Researcher: A methionine in one loop of the target touches both chains of this antibody Fv. The target is a T9SS type A sorting domain-containing protein from Chryseobacterium scophthalmum, possibly just one domain of it.

Target sequence: MILYNNPNNGNFSLKGNILEKETCTIKLYDMTGKFIHSQTLEKNKSQNIYLKEKLIRGTYMVQVNDSKNNNLANIKMIVKN

Starting design: VH: QVQLVQSGAEVKKPGSSVKVSCKASGGSFLNGIFSWVRQAPGQGLEWMGWINVILGITNYAQKFQGRVIITADESSNTAYMELNSLKSEDTAVYYCAKTWYTNTDPDNPKPQKLNVIWGQGTMVTVSS VL: DIVLTQTPLSLPVSLGDQASISCRSSQSLVDYLGINELHWYLQKPGQSPKLLIYKASNRASGVPDRFSGSGSGTDFTLKISRVEAEDLGVYFCSQLLENRPVTFGAGTKLELK

In silico complex, binder last:
């Protein structure tokens, strides 16, 4: 599971074989654990995420879960303006 | 319910180091942050730093930068704070605290409950 | 660092009195979601602090409704409508604004006259 670009401006992509095979969910948290965003990812090899909310500069955690809500990955994301 | 149990009191000499442990039980160790806060006798609360265990990221108060090391061990559900080059002014009760958010509406980030649980405190006395 | 100034530092009361404690911040505590990140703790003698009020006005679990918080931006107030013996101790305000260092007010000691 790869997140790019990293760093980014709050717009990023995910790539991984599991994203082709089943529907997944992402959840975005700030580094203090505050919830920011949730999104369902359709069955694709690559997914583009465009956040409506302006994120402040900092470090975030992108949690990727499968269709049964099992955690697949926790990815560190760096936001720069 | 989350509980935090800290290691016992310590008496240290100036120039030495102390490492205080904080064992979590009754909840997820990985969510949120663990903070270390100290309280000198008769004084207020002083934040030392925190760790996000999942991300492996620490944030230290400027006053303690270079003297404090905050770590976590996921296998034992334990956070640690090490304070080096101890001085008599470091005599205090050292608290760990766990802070995490519960999202009450998973589709909306605004309605989030803050949760904070504190350990019982660890007295560290620094004297010659 | 964000400085939190509490007043008064000592608040002598009789049981049944109303009590009011102020916390003033050197900077706005409104986060990027529009939420005031000001929190109140009570530390009873010989005990660890406990969360009372979070995000300026929300009572933590198990906190009686005689406790209320108000304010926004830089000026915040904690009120106790009728002080009980179990309310005695030191009250701290604290902020956890985004990725900034955590700070505390100096504390307000609520004590019997």
């Amino acid at each position: 599971m790869i997140l790019y670009n990293n760093p980014n401006n709050g717009n990023f992509s995910l790539k991984g074989n599991i994203l082709e095979k089943e529907t997944c969910t992402i959840k975005l948290y700030d580094m203090t654990g505050k919830f920011i965003h949730s999104q369902t990812l359709e069955k694709n090899k690559s997914q583009n995420i465009y956040l409506k909310e302006k994120l402040i500069r900092g470090t975030y955690m992108v949690q990727v879960n499968d269709s049964k809500n099992n955690n697949l990955a926790n990815i560190k994301m760096i936001v720069k303006n | 319910q989350v509980q935090l149990v800290q290691s016992g009191a310590e008496v240290k000499k100036p120039g030495s180091s102390v490492k205080v442990s904080c064992k979590a039980s009754g909840g997820s160790f990985l969510n949120g942050i663990f903070s270390w806060v100290r309280q000198a006798p008769g004084q207020g609360l002083e934040w030392m730093g925190w760790i996000n265990v999942i991300l492996g990221i620490t944030n230290y108060a400027q006053k303690f930068q270079g003297r404090v090391i905050i770590t976590a061990d996921e296998s034992s559900n334990t956070a640690y704070m090490e304070l080096n080059s101890l001085k008599s002014e470091d005599t205090a009760v050292y608290y760990c605290a766990k802070t995490w958010y519960t999202n009450t509406d998973p589709d909306n980030p605004k309605p989030q409950k803050l949760n904070v649980i504190w350990g019982q405190g660890t007295m560290v006395t620094v004297s010659s | 660092d964000i400085v939190l100034t509490q007043t008064p530092l000592s608040l002598p009361v009789s049981l049944g009195d109303q009590a009011s404690i102020s916390c003033r911040s050197s900077q706005s505590l409104v986060d990027y979601l529009g939420i005031n990140e000001l929190h109140w703790y009570l530390q009873k003698p010989g005990q660890s602090p406990k969360l009372l009020i979070y995000k300026a006005s929300n009572r933590a679990s198990g906190v009686p409704d005689r406790f209320s918080g108000s304010g926004s931006g830089t000026d915040f107030t904690l009120k106790i409508s009728r002080v009980e013996a179990e309310d005695l101790g030191v009250y701290f305000c604290s902020q956890l604004l985004e990725n900034r260092p955590v700070t505390f007010g100096a504390g307000t000691k609520l004590e019997l006259k």

How do the two meet?

Modeller: That methionine is target M31, with numbering sequential along each chain. The heavy chain covers it and nearby target M61, N74 and K76, and its CDR-H3 follows the loop from target G33 to I36. Light-chain D31 and E37 form salt bridges with target K34. All structures and binding effects here are computed, not measured.

Researcher: What does the first trial, heavy-chain Y101H, do?

Modeller: It is predicted to strengthen binding and becomes the running best. This CDR-H3 residue lies against target G33 and K34 before and after. A smaller polar ring may suit the loop, though the unchanged contacts don't explain the gain.

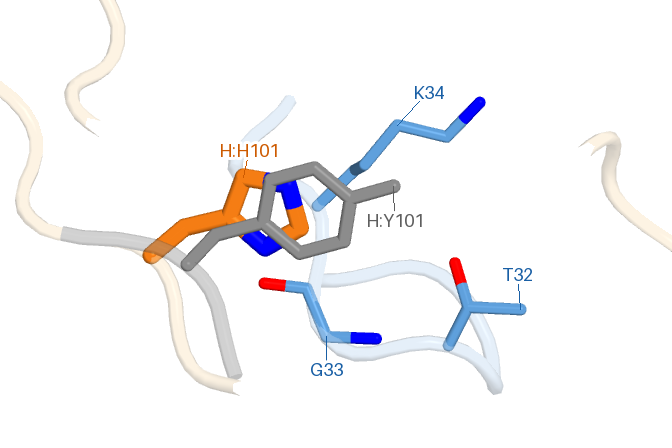
Heavy-chain Y101H beside target T32, G33 and K34, with the old side chain gray, the new one orange and target residues blue. Dashes in these pictures mark polar contacts in a single prediction; the description keeps to bonds found in a majority of the models.

Researcher: And heavy-chain L55T with N103Y?

Modeller: Predicted binding is about the same, so neither is kept. At CDR-H2 position 55, the shorter threonine still touches target M31 and K76 but loses M61. Heavy-chain Y103 meets target F35 as the asparagine did, and light-chain L33 picks up target K34. Both replacements could be neutral, or they could offset each other.

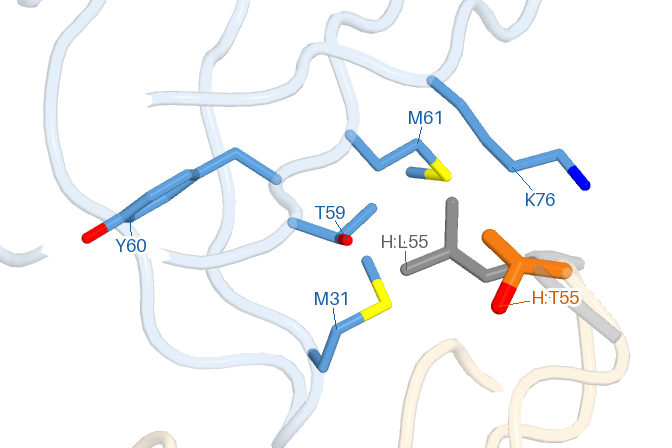
Heavy-chain L55T with target M31, M61 and K76.

Researcher: What about light-chain Y32L and L33Y, in CDR-L1?

Modeller: Together they are predicted to weaken binding and are dropped. In the running best, light-chain Y32 hydrogen-bonds to target D30 and rests on I36 and I56. Leucine keeps target I56 and adds L55, but loses D30 and I36. Light-chain Y33 reaches target I36 while still touching E53. Either replacement could be responsible.

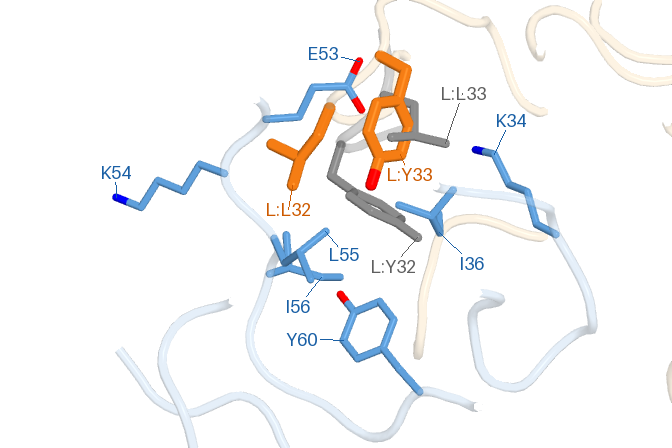
Light-chain Y32L and L33Y near target I36, E53, L55 and I56.

Researcher: How does heavy-chain I33T fare?

Modeller: The prediction is weaker binding, so isoleucine stays. Both side chains at this CDR-H1 position touch target T32, but threonine offers less nonpolar surface, which may be the cost. The hydrogen bond from light-chain Y32 to target D30 also disappears.

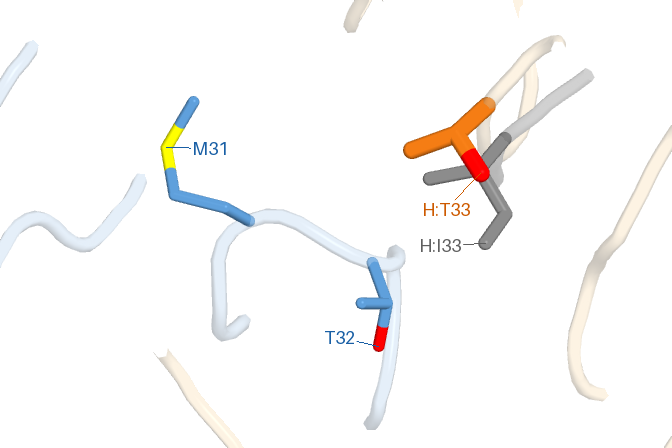
Heavy-chain I33T next to target M31 and T32.

Researcher: And light-chain E98A?

Modeller: It is predicted to strengthen binding greatly and joins the running best. The CDR-L3 glutamate forms a salt bridge with target K34 and touches I56. Alanine gives up both and sits against target D30. Meanwhile, heavy-chain H101 gains a hydrogen bond to target T32, and heavy-chain L55 reaches target N74. My inference is that a negative charge so near target D30 costs more than the salt bridge returns, especially as K34 has other acidic partners.

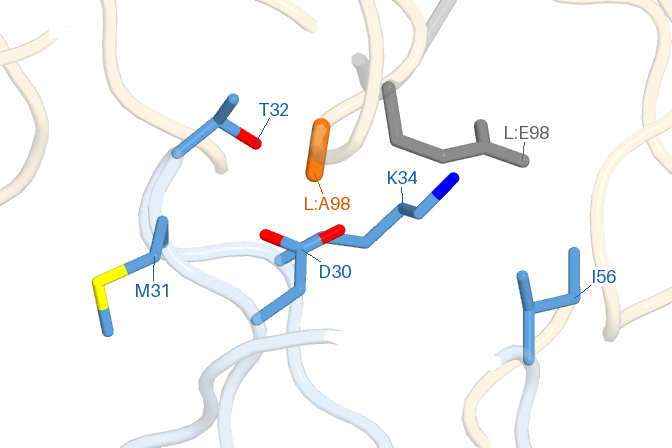
Light-chain E98A among target D30, K34 and I56.

Researcher: What happens with heavy-chain P106W plus light-chain Y32W?

Modeller: Predicted binding weakens sharply, and both are discarded. Heavy-chain W106 lies against target F35, which the proline only grazes, while heavy-chain P109 loses target I36. Light-chain W32 keeps target I36 and I56 and adds K54, but loses D30 and K34. The bulky rings may crowd the interface, or CDR-H3 may need the proline's rigidity; this trial can't separate those.

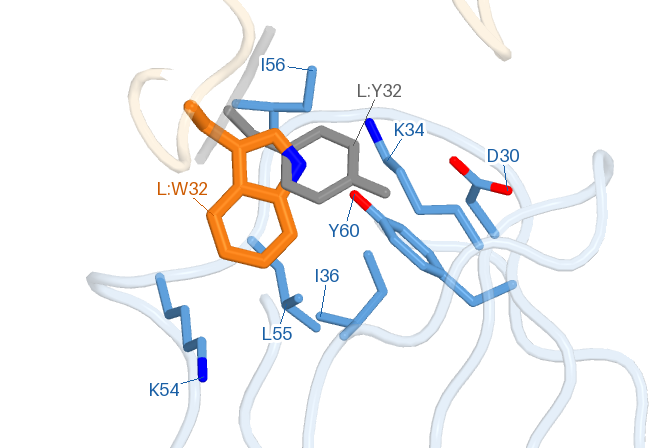
Light-chain Y32W with target D30, K34, I36, K54 and I56.

Researcher: What does light-chain I35D do?

Modeller: It leaves predicted binding essentially unchanged and isn't kept. The CDR-L1 isoleucine has no lasting target contact, whereas aspartate forms a salt bridge with target K34. However, light-chain K55 now lies near that same positive charge, and heavy-chain P109 loses target F35 and I36. These changes may cancel out.

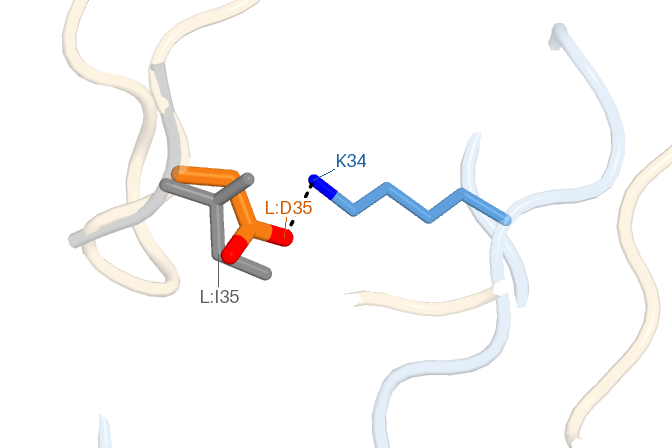
Light-chain I35D and target K34.

Researcher: And heavy-chain L30R with light-chain Y32M?

Modeller: This pair is predicted to strengthen binding, and both enter the running best. Neither residue at heavy-chain position 30, in CDR-H1, holds a contact with the target. Light-chain M32 gives up the tyrosine's contacts with target D30 and K34, keeps I36 and I56, and adds L55 and Y60. Light-chain L33 gains target I36, while heavy-chain I57 and N103 slip from target M31 and F35, respectively. Flexible methionine plausibly fits this hydrophobic patch, but neither replacement is tested alone, so the credit stays with the pair.

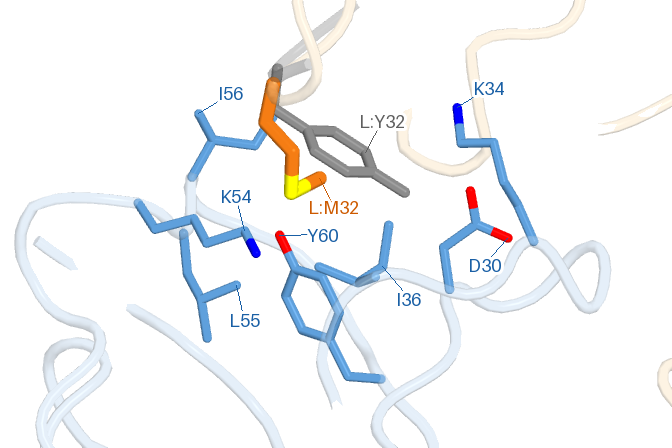
Light-chain Y32M with target D30, I36, L55, I56 and Y60.

Researcher: What about heavy-chain I54K together with H101Y?

Modeller: They are predicted to weaken binding severely and are not kept. Heavy-chain I54, in CDR-H2, rests on target M61 and N74, while lysine finds no stable partner. Heavy-chain Y101 touches target T32 without histidine's hydrogen bond. The pose shifts: CDR-H3 makes new contacts, but heavy-chain L55 and I57 lose target K76. A charge may be unwelcome beside target M61, though the return to tyrosine could also contribute.

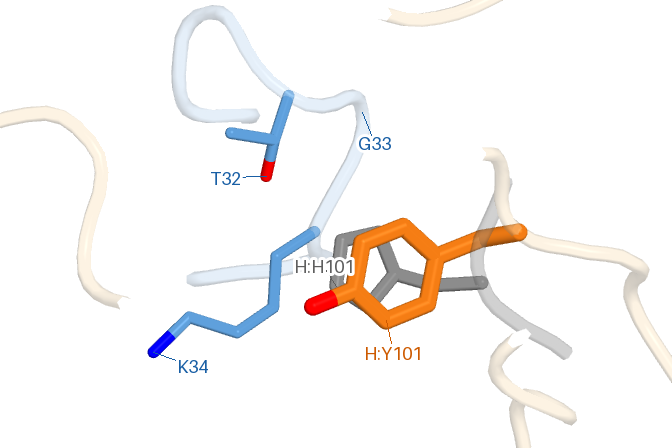
Heavy-chain H101Y beside target T32, G33 and K34.

Researcher: And heavy-chain D107N?

Modeller: Predicted binding hardly changes, so aspartate stays. Neither residue at this CDR-H3 position keeps a contact with the target, which probably explains why removing the charge matters little.

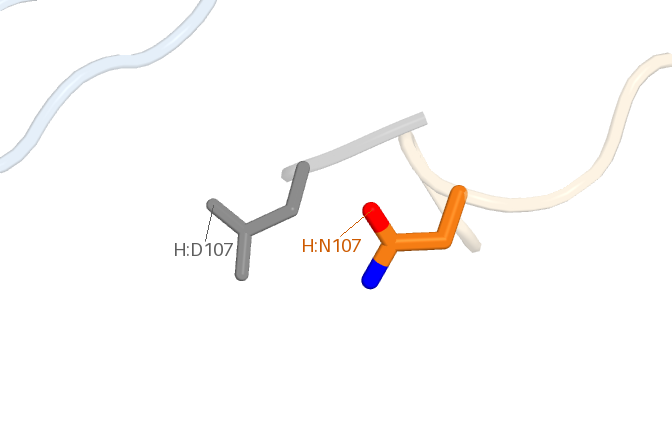
Heavy-chain D107N, with the old binder laid onto the new pose and no target residue close enough to draw.

Researcher: How about heavy-chain I57L?

Modeller: Binding is predicted to stay level, and the running best stands. Leucine keeps this CDR-H2 position's contact with target K76 and adds M31, which heavy-chain N52 now also lies against. The position seems to accept either hydrophobic shape.

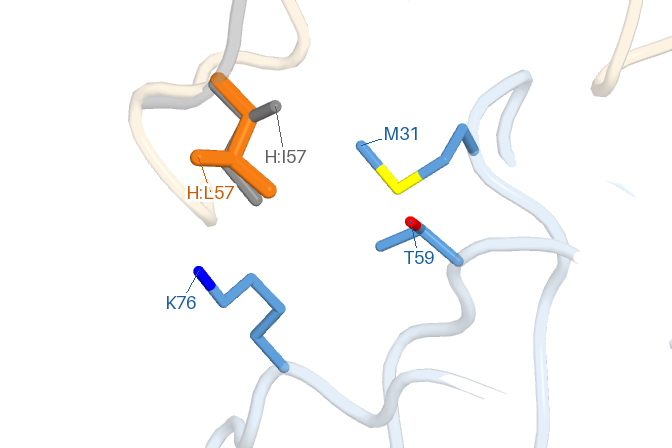
Heavy-chain I57L with target M31, T59 and K76.

Researcher: What does heavy-chain H101A do?

Modeller: Much weaker binding is predicted, so histidine remains. Alanine loses the hydrogen bond to target T32 and the contact with K34, and only brushes G33. Light-chain L96 loses target T32 and heavy-chain L55 loses target N74, despite new contacts from heavy-chain I57 and N103. Taken with the tyrosine results, this suggests the loop suits a compact ring that both covers it and hydrogen-bonds.

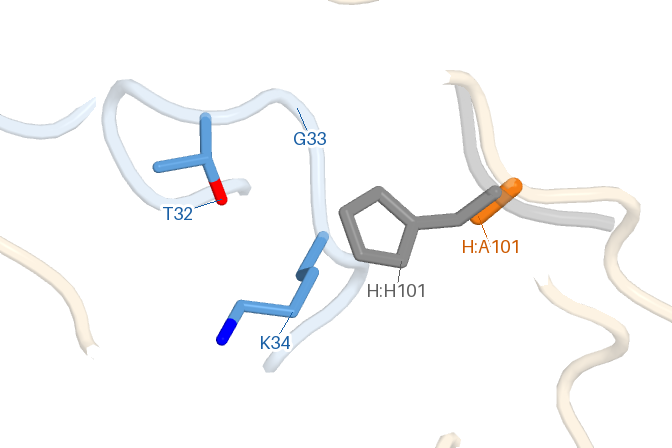
Heavy-chain H101A next to target T32, G33 and K34.

Researcher: And heavy-chain N52D?

Modeller: It is predicted to weaken binding greatly and is dropped. The CDR-H2 asparagine hydrogen-bonds to the backbone of target M31. Aspartate still touches M31 but bonds to target T59 instead. The pose moves, pulling heavy-chain I54 off target M61 and N74, and heavy-chain L55 off N74. Aspartate has nearly the same shape but lacks the amide's hydrogen-bond donor, which likely anchors this loop.

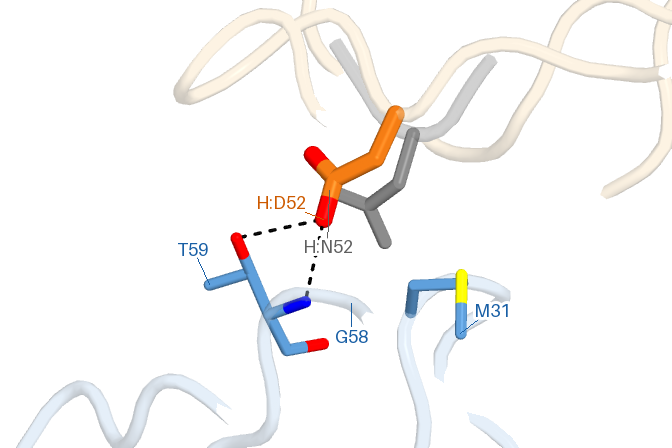
Heavy-chain N52D near target M31, G58 and T59, with the old binder laid onto the new pose.

Researcher: What happens with heavy-chain L55Q?

Modeller: The model predicts far weaker binding, so leucine stays. Leucine spans target M31, M61, N74 and K76, whereas glutamine keeps only M61. Heavy-chain I54 also loses target N74, and gains along the target loop don't compensate. Threonine, tolerated in its earlier pairing, kept target M31 and K76, so holding those may matter more than being strictly nonpolar.

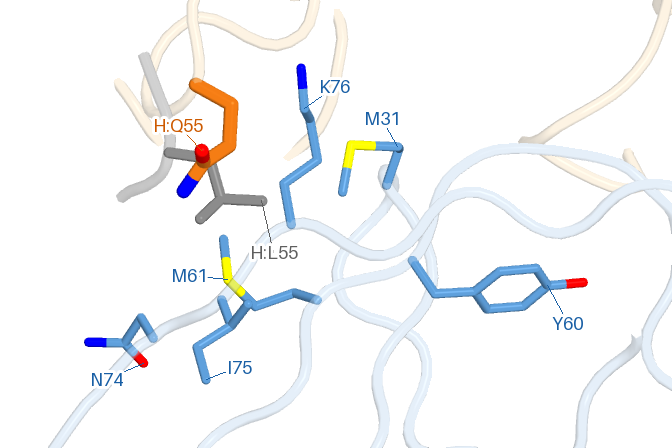
Heavy-chain L55Q among target M31, M61, N74 and K76.

Researcher: And heavy-chain I33T with light-chain L96R?

Modeller: The pair is predicted to weaken binding markedly, and neither is kept. Both positions touch target T32 before and after, but heavy-chain H101 loses its hydrogen bond there, even as heavy-chain I57 and P106 gain contacts elsewhere. I33T is already unfavorable alone on an earlier design. A long, charged arginine in CDR-L3 may further disturb the surroundings of target T32, though its share is unknown.

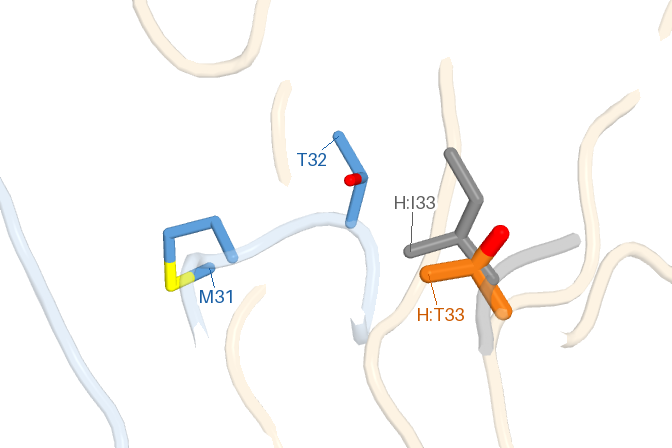
Heavy-chain I33T beside target M31 and T32.

Researcher: What about heavy-chain N103F?

Modeller: It makes no real difference to predicted binding and isn't carried forward. Phenylalanine lies against target F35, which asparagine only skims. As with tyrosine in the earlier pair, an aromatic contact here brings no evident gain.

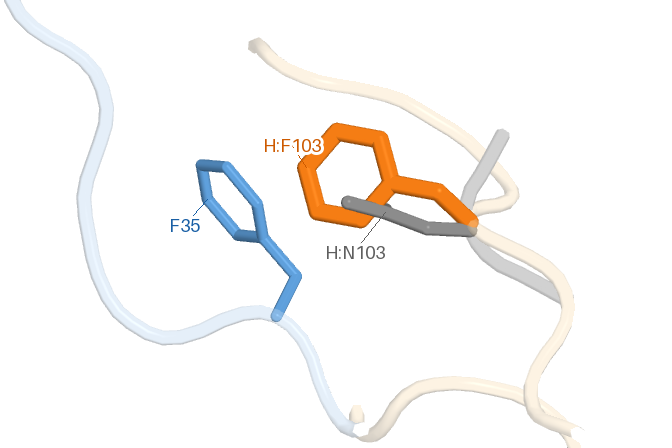
Heavy-chain N103F and target F35.

Researcher: Which design is best overall?

Modeller: The one carrying heavy-chain L30R and Y101H with light-chain Y32M and E98A. It is predicted to bind far more strongly than the start, with a confidently modelled interface.

Final design: VH: QVQLVQSGAEVKKPGSSVKVSCKASGGSFRNGIFSWVRQAPGQGLEWMGWINVILGITNYAQKFQGRVIITADESSNTAYMELNSLKSEDTAVYYCAKTWHTNTDPDNPKPQKLNVIWGQGTMVTVSS VL: DIVLTQTPLSLPVSLGDQASISCRSSQSLVDMLGINELHWYLQKPGQSPKLLIYKASNRASGVPDRFSGSGSGTDFTLKISRVEAEDLGVYFCSQLLANRPVTFGAGTKLELK

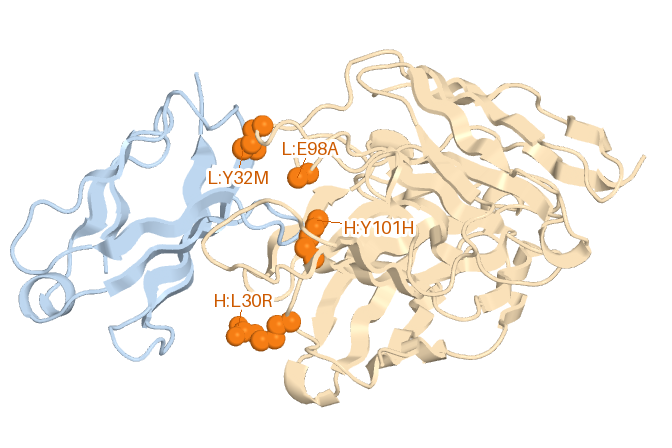
The final complex, with the target pale blue, the binder pale orange and side chains that differ from the start as orange spheres.

Researcher: So what does this target want from a binder?

Modeller: The predictions favor a close fit around the target loop from D30 to I36. That means an amide at heavy-chain 52 for the backbone of target M31, histidine at heavy-chain 101 for target T32 through K34, and nonpolar heavy-chain I33 and light-chain L96 beside target T32. Hydrophobic heavy-chain residues 50, 54, 55 and 57 cover target M31, M61, N74 and K76. Light-chain D31 and E37 pair with target K34, while light-chain 98 is better small and neutral beside target D30. Methionine at light-chain 32 appears to suit target I36, L55, I56 and Y60, though that evidence comes from a pair.

The predictions disfavor aspartate at heavy-chain 52, glutamine at 55, alanine at 101 and threonine at 33. Positive charges at heavy-chain 54 or light-chain 96, and tryptophan at heavy-chain 106 or light-chain 32, are suspect from paired trials only. Another salt bridge to target K34, or a ring at heavy-chain 103 against target F35, offers no predicted gain.